# Substitutions in a nanobody against a carboxypeptidase regulatory-like domain-containing protein

Target, from unclassified Acidobacteriota: MRGVTRTWFVFLLVFLFPGLLPTSSAWAQIATAELNGRVTDESGAVLPGATVTVTQTATGLVRTVVTESTGTYLISNLPTGPYRLEVMLQGFRTYVQTGIVLQVGATPIINAVLASSRSGSSSCRCRAVRSPTSS

Starting nanobody binder, numbered sequentially along the chain: QVQLQESGGGLVQAGGSLRLSCAASGSISGILAWTWYRQAPGKQREWVATMLSSGREYYASSVEGRFTLSRDNAKNTVYLQMNSLKPEDTAVYYCNLITRRGTYWGQGTQVTVSS

All structures and binding effects here are computed, and none has been tested experimentally.

## Design 1

Does L32->Q/R56->Y push the binder's affinity up or down?

Prediction: Sharply down.

In CDR1, L32 rests against target P48, G49, E68 and S69, while R56 in CDR2 forms a salt bridge with target D41. Glutamine makes the first contact polar, and tyrosine removes the charge from the second. The variant has no reliable modelled pose, and either change could be responsible. The starting nanobody remains the running best.

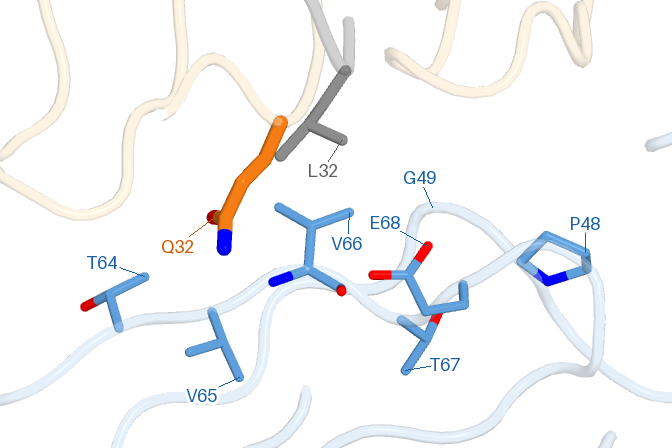
L32->Q near target P48, G49 and E68, with the old side chain gray, the new one orange and target residues blue. Dashes in these pictures mark polar contacts in a single prediction; some don't hold up in repeat predictions, and the text doesn't count them.

## Design 2

With L52->E/S53->T, would the binder hold the target more firmly?

Prediction: No, far less firmly.

These CDR2 neighbours contribute unequally: L52 lies against target L47 and P48, whereas S53 only grazes target P48 and S69. The variant cannot be placed with confidence. A charged glutamate against a nonpolar patch is the likelier cause, though threonine may contribute.

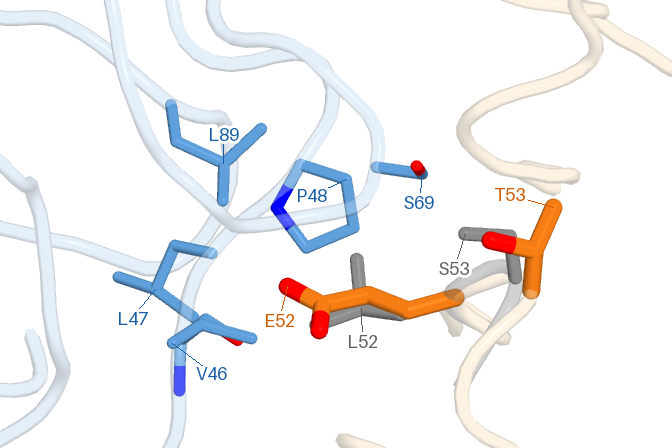
L52->E/S53->T overlaid on the earlier pose, near target L47, P48 and S69.

## Design 3

Rank S54->D/R101->S against the running best: which binds more strongly?

Prediction: The running best, by a wide margin.

Neither S54 in CDR2 nor R101 in CDR3 touches the target consistently, yet the variant has no dependable pose. Both substitutions make the binder more negative, but the contacts do not explain the loss.

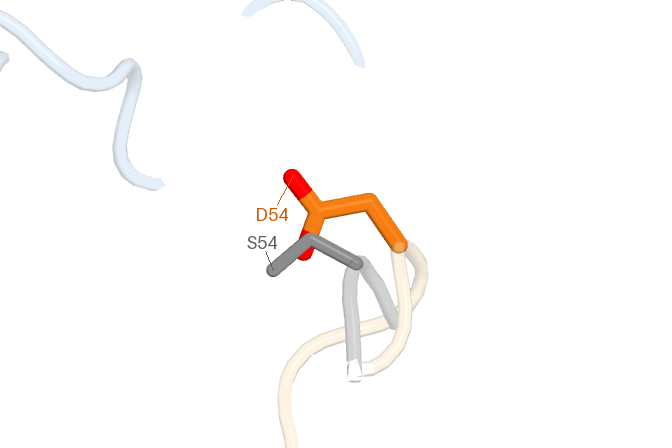
S54->D, with no target residue close enough to be drawn.

## Design 4

Would L32->I/E57->D disrupt binding?

Prediction: Yes, severely.

Both substitutions look conservative, but the model finds no convincing fit. Isoleucine branches closer to the backbone, which may spoil the fit around target P48 and G49. Aspartate may be too short to keep the salt bridge between the binder's CDR2 residue E57 and target R127.

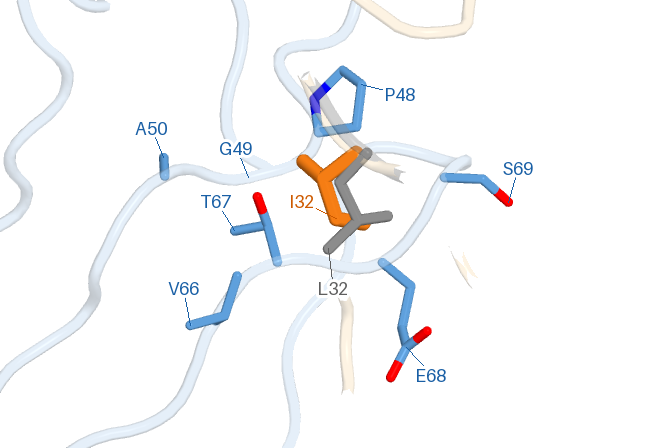
L32->I overlaid on the earlier pose, near target P48, G49, E68 and S69.

## Design 5

Hypothetically, would S54->Y/Y58->A make binding worse or better?

Prediction: Worse.

In CDR2, Y58 hydrogen-bonds to target D41 and packs against target L47, F92, C124 and C126. Alanine only brushes C124. The new Y54 reaches target V46 and P48, but the pose shifts and binder R56 leaves target A45. The added packing apparently fails to repay these losses.

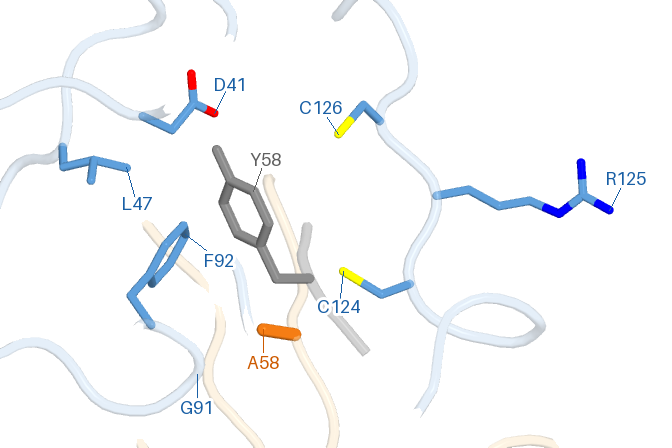
Y58->A near target D41, L47, F92, C124 and C126.

## Design 6

Which way does Y58->A/Y59->N move affinity?

Prediction: A long way down.

Alanine again removes the ring and hydroxyl at binder position 58, while asparagine shortens the adjacent Y59, which hydrogen-bonds to target R127. No trustworthy pose emerges. Giving up both CDR2 tyrosines probably leaves too little support when nothing replaces their contacts.

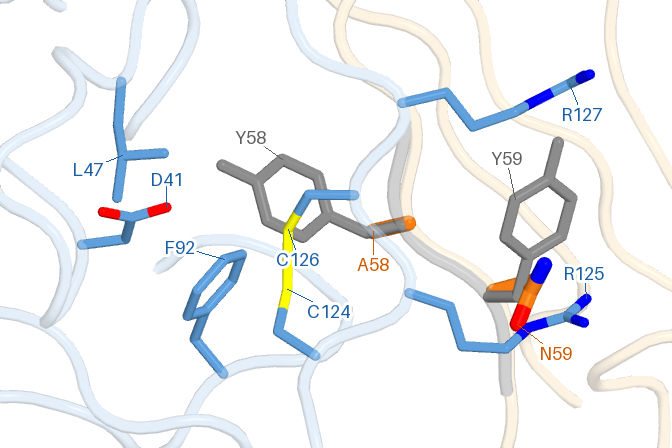
Y58->A/Y59->N overlaid on the earlier pose, near target D41, F92 and R127.

## Design 7

Had L32->T/L52->F been chosen, would the binder grip more tightly?

Prediction: No, much more loosely.

The two binder leucines share target P48. Threonine offers less nonpolar surface, while phenylalanine brings a rigid ring that may crowd target L47 and P48. With the pose uncertain, their effects cannot be separated.

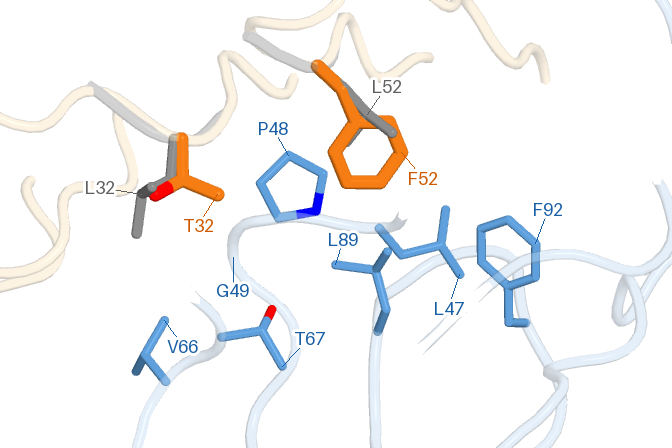
L32->T/L52->F overlaid on the earlier pose, near target L47, P48 and G49.

## Design 8

Which binds more strongly, L52->I/G55->L or the running best?

Prediction: The running best is far stronger.

Isoleucine keeps binder position 52 nonpolar but changes its shape beside target L47 and P48. G55 makes no lasting target contact, although glycine can allow a CDR2 turn that leucine would strain. Either could explain why no credible pose is found.

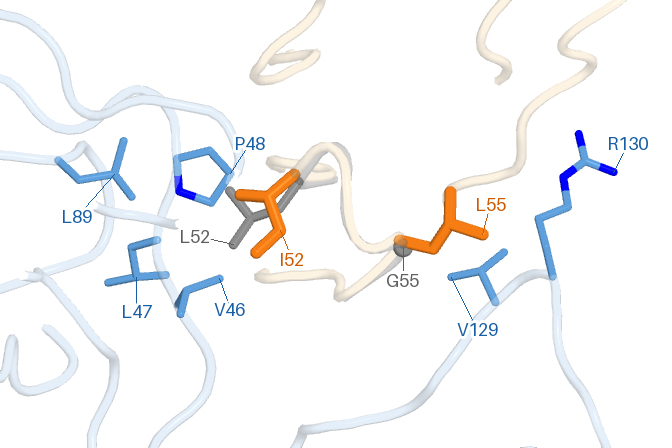
L52->I/G55->L near target V46, L47 and P48.

## Design 9

Is binding disrupted by R56->K/E57->W?

Prediction: Yes, heavily.

Binder R56 pairs with target D41 and lies against target A45 and C126, while binder E57 pairs with target R127. Lysine keeps the positive charge but lacks arginine's broad hydrogen-bonding tip, and tryptophan cannot form a salt bridge. Weakening both pairs may be why the binder has no well-defined placement.

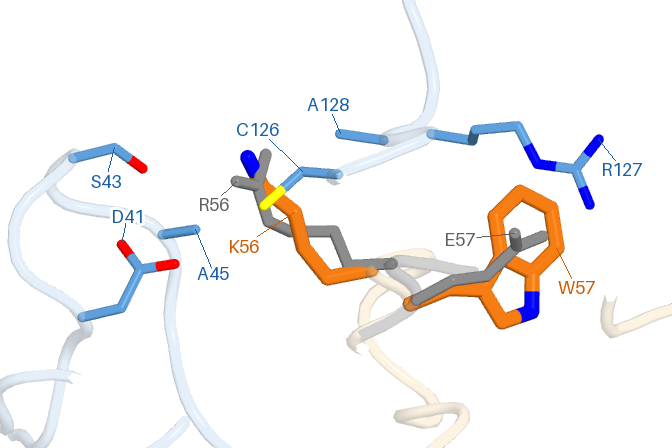
R56->K/E57->W overlaid on the earlier pose, near target D41, A45 and R127.

## Design 10

Would E57->W/R100->N make this a worse binder or a better one?

Prediction: Much worse.

R100 in CDR3 both packs and forms a salt bridge with target E68. Asparagine is shorter and neutral, and tryptophan again removes the charge facing target R127. The model gives no reliable arrangement, plausibly because two separate charge pairs go at once.

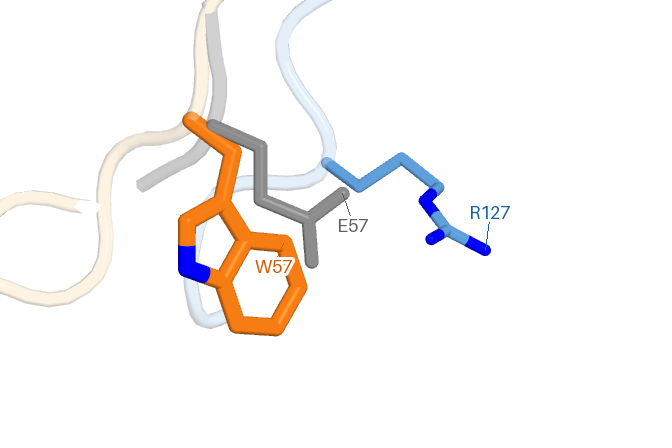
E57->W overlaid on the earlier pose, near target R127.

## Design 11

Would you expect G55->P/R100->L to raise affinity or lower it?

Prediction: Lower it greatly.

Leucine could offer packing at binder position 100, but no charge to complement target E68. Proline stiffens CDR2 at a glycine with no regular target contact. The pose is unresolved, so loop strain and the missing charge both remain suspects.

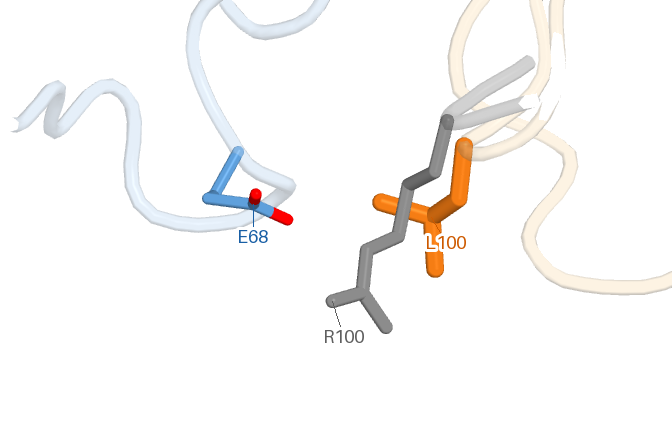
R100->L overlaid on the earlier pose, near target E68.

## Design 12

Would the binder hold on more firmly with G55->L/R100->Y?

Prediction: No, far less firmly.

Tyrosine might hydrogen-bond to target E68 but cannot replace the salt bridge, and no confident placement results. The losses with asparagine, leucine and tyrosine suggest that binder position 100 needs its charge, though each comes with a CDR2 change, here the loss of the flexible G55.

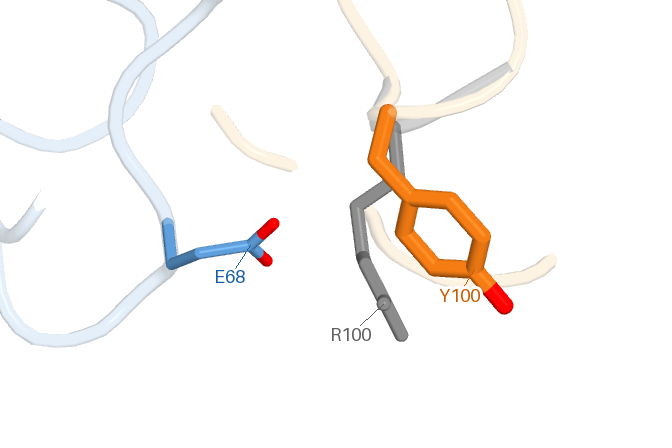
R100->Y overlaid on the earlier pose, near target E68.

## Design 13

How does Y58->T/Y59->D rank against the running best?

Prediction: The variant appears stronger.

Binder T58 gives up tyrosine's bond to target D41 and most of its packing, but keeps target F92 and hydrogen-bonds to the backbone of target Q90. Binder D59 trades the hydrogen bond to target R127 for salt bridges with target R118 and R125.

The pose shifts. Binder L52, S54 and E64 gain packing against target L89, P48 and R118, respectively, while binder L32, Y37 and R56 lose it against target P48, Q90 and A45. Unlike the alanine and asparagine of design 6, these smaller residues supply new polar anchors, which may explain the gain. This becomes the running best.

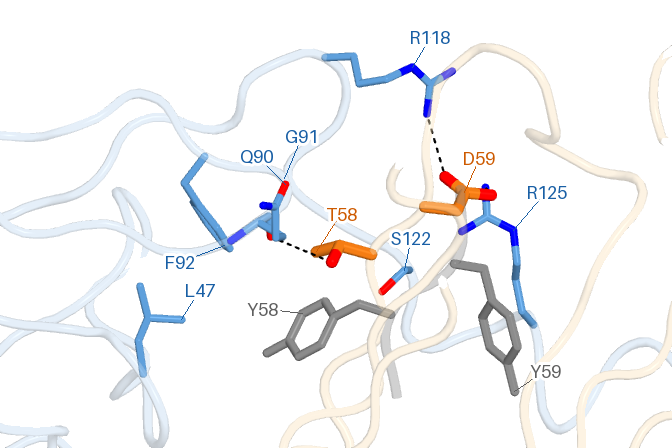
Y58->T/Y59->D near target Q90, F92, R118 and R125.

## Design 14

Would M51->V/D59->E interfere with binding?

Prediction: Yes, badly.

Binder E59 keeps the negative charge, yet loses both salt bridges and only skims target R118 as the pose moves. The extra length may misplace its carboxylate. Neither methionine nor valine at CDR2 position 51 has a stable target contact, but an indirect effect is possible. Design 13 stays the running best.

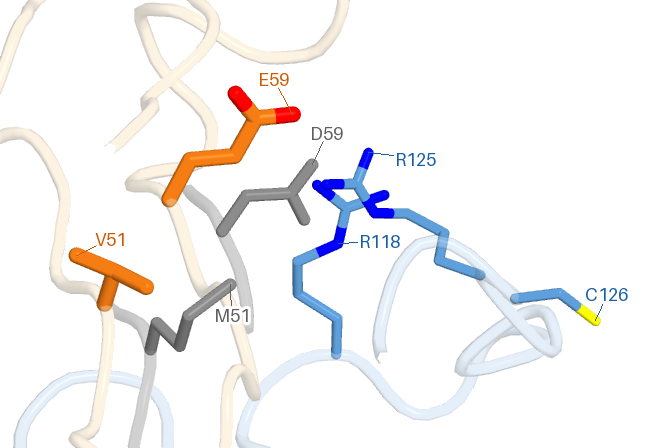
M51->V/D59->E with target R118, R125 and C126.

## Design 15

Hypothetically, is the binder worse or better with S54->T/T99->L?

Prediction: Better.

Binder T54 sits against target P48, as serine does, but with an extra methyl group. CDR3 position 99 has no persistent target contact before or after. The pose adjusts, and binder T58 gains packing against target G91. A snugger CDR2 fit may be the reason, though neither substitution is tested alone. Both are carried into the new running best.

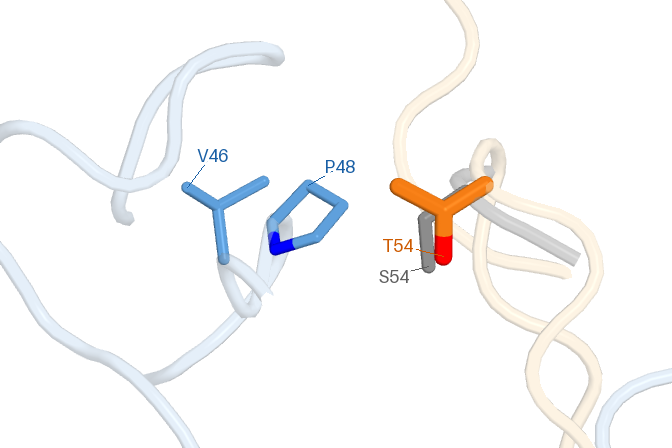
S54->T near target V46 and P48.

## Design 16

Does R56->Q/D59->L send affinity up or down?

Prediction: Steeply down.

In the running best, binder R56 pairs with target D41 and rests on target F92 and C124, while binder D59 pairs with target R118. Both replacements are neutral, and the variant has no dependable pose. Losing the two salt bridges is the likely cause.

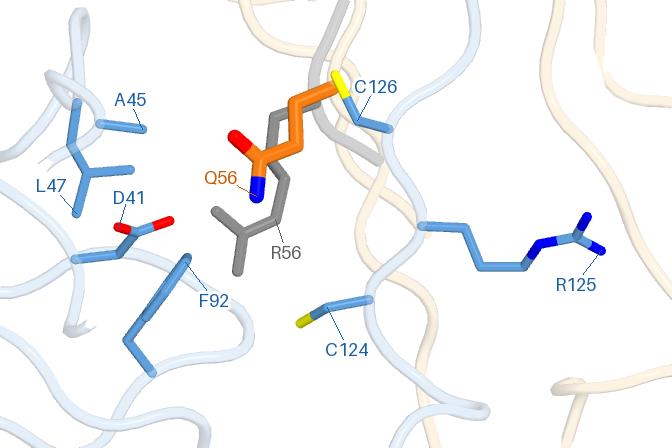
R56->Q overlaid on the earlier pose, near target D41, F92 and C124.

## Design 17

Given I98->T/T103->N, would the binder hold the target more firmly?

Prediction: Yes, more firmly.

Both positions lie in CDR3. Binder residue 98 only lightly touches target G49 and V66, whether isoleucine or threonine, and residue 103 has no consistent target contact in either form. The contacts leave this gain unexplained. The variant becomes the running best.

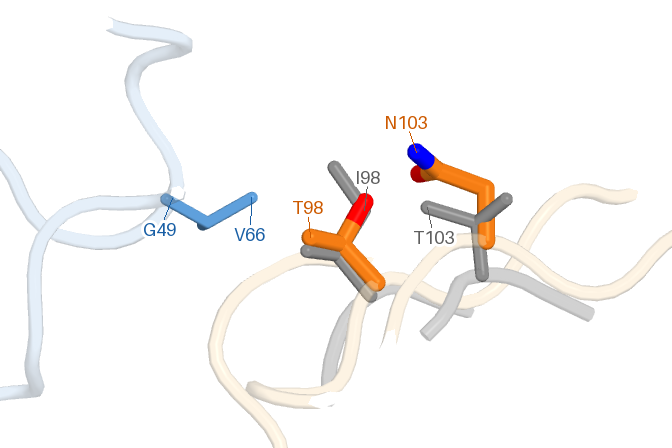
I98->T/T103->N with target G49 and V66.

## Design 18

Rank T58->F/T98->I against the running best: which is stronger?

Prediction: The running best, by far.

Phenylalanine lacks the hydroxyl with which binder T58 can bond to the backbone of target Q90, and it may crowd target G91 and F92 in the shifted arrangement. No reliable pose is found. Isoleucine, which grazes target G49 and V66, is tolerated at binder position 98 in earlier designs, so phenylalanine is the stronger suspect.

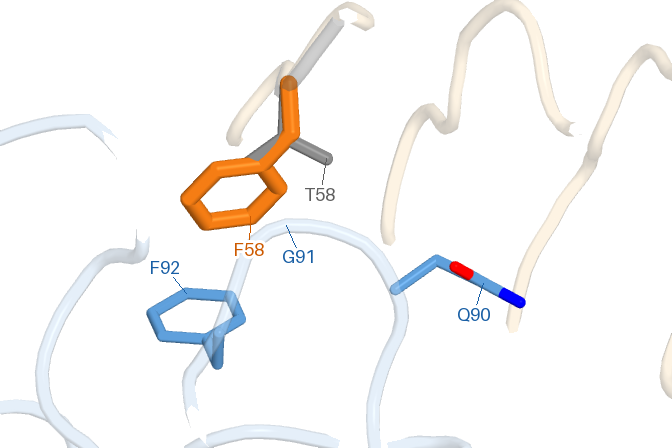
T58->F overlaid on the earlier pose, near target Q90, G91 and F92.

## What the target wants

The best overall is design 17, carrying S54->T/Y58->T/Y59->D/I98->T/T99->L/T103->N. It has a confidently modelled interface and is predicted to bind far better than the start.

Its sequence: QVQLQESGGGLVQAGGSLRLSCAASGSISGILAWTWYRQAPGKQREWVATMLSTGRETDASSVEGRFTLSRDNAKNTVYLQMNSLKPEDTAVYYCNLTLRRGNYWGQGTQVTVSS

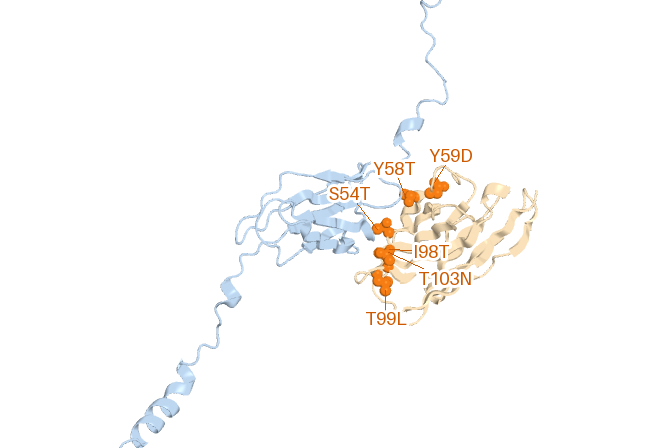
The final complex, with the target pale blue, the binder pale orange and side chains that differ from the start as orange spheres.

Because substitutions come in pairs, preferences at single positions are inferences. The predictions favor complementary charges: binder R56 for target D41, binder R100 for target E68, and binder D59 and framework E64 for target R118. At position 59, the short aspartate appears to suit better than glutamate.

They also favor closely fitted packing. Binder L32 covers target G49, V66, E68 and S69, binder L52 meets target P48 and L89, and binder T54 adds to the contact with P48. Framework W47 lies against target Q90 and G91. Alongside D59, binder position 58 does best with a small, hydroxyl-bearing threonine that reaches the target's Q90 backbone and packs on G91 and F92.

The predictions argue against neutralizing the salt bridges, reshaping either interface leucine, replacing binder G55, or putting alanine or phenylalanine at position 58. Even conservative swaps and changes away from the contacts can accompany large predicted losses.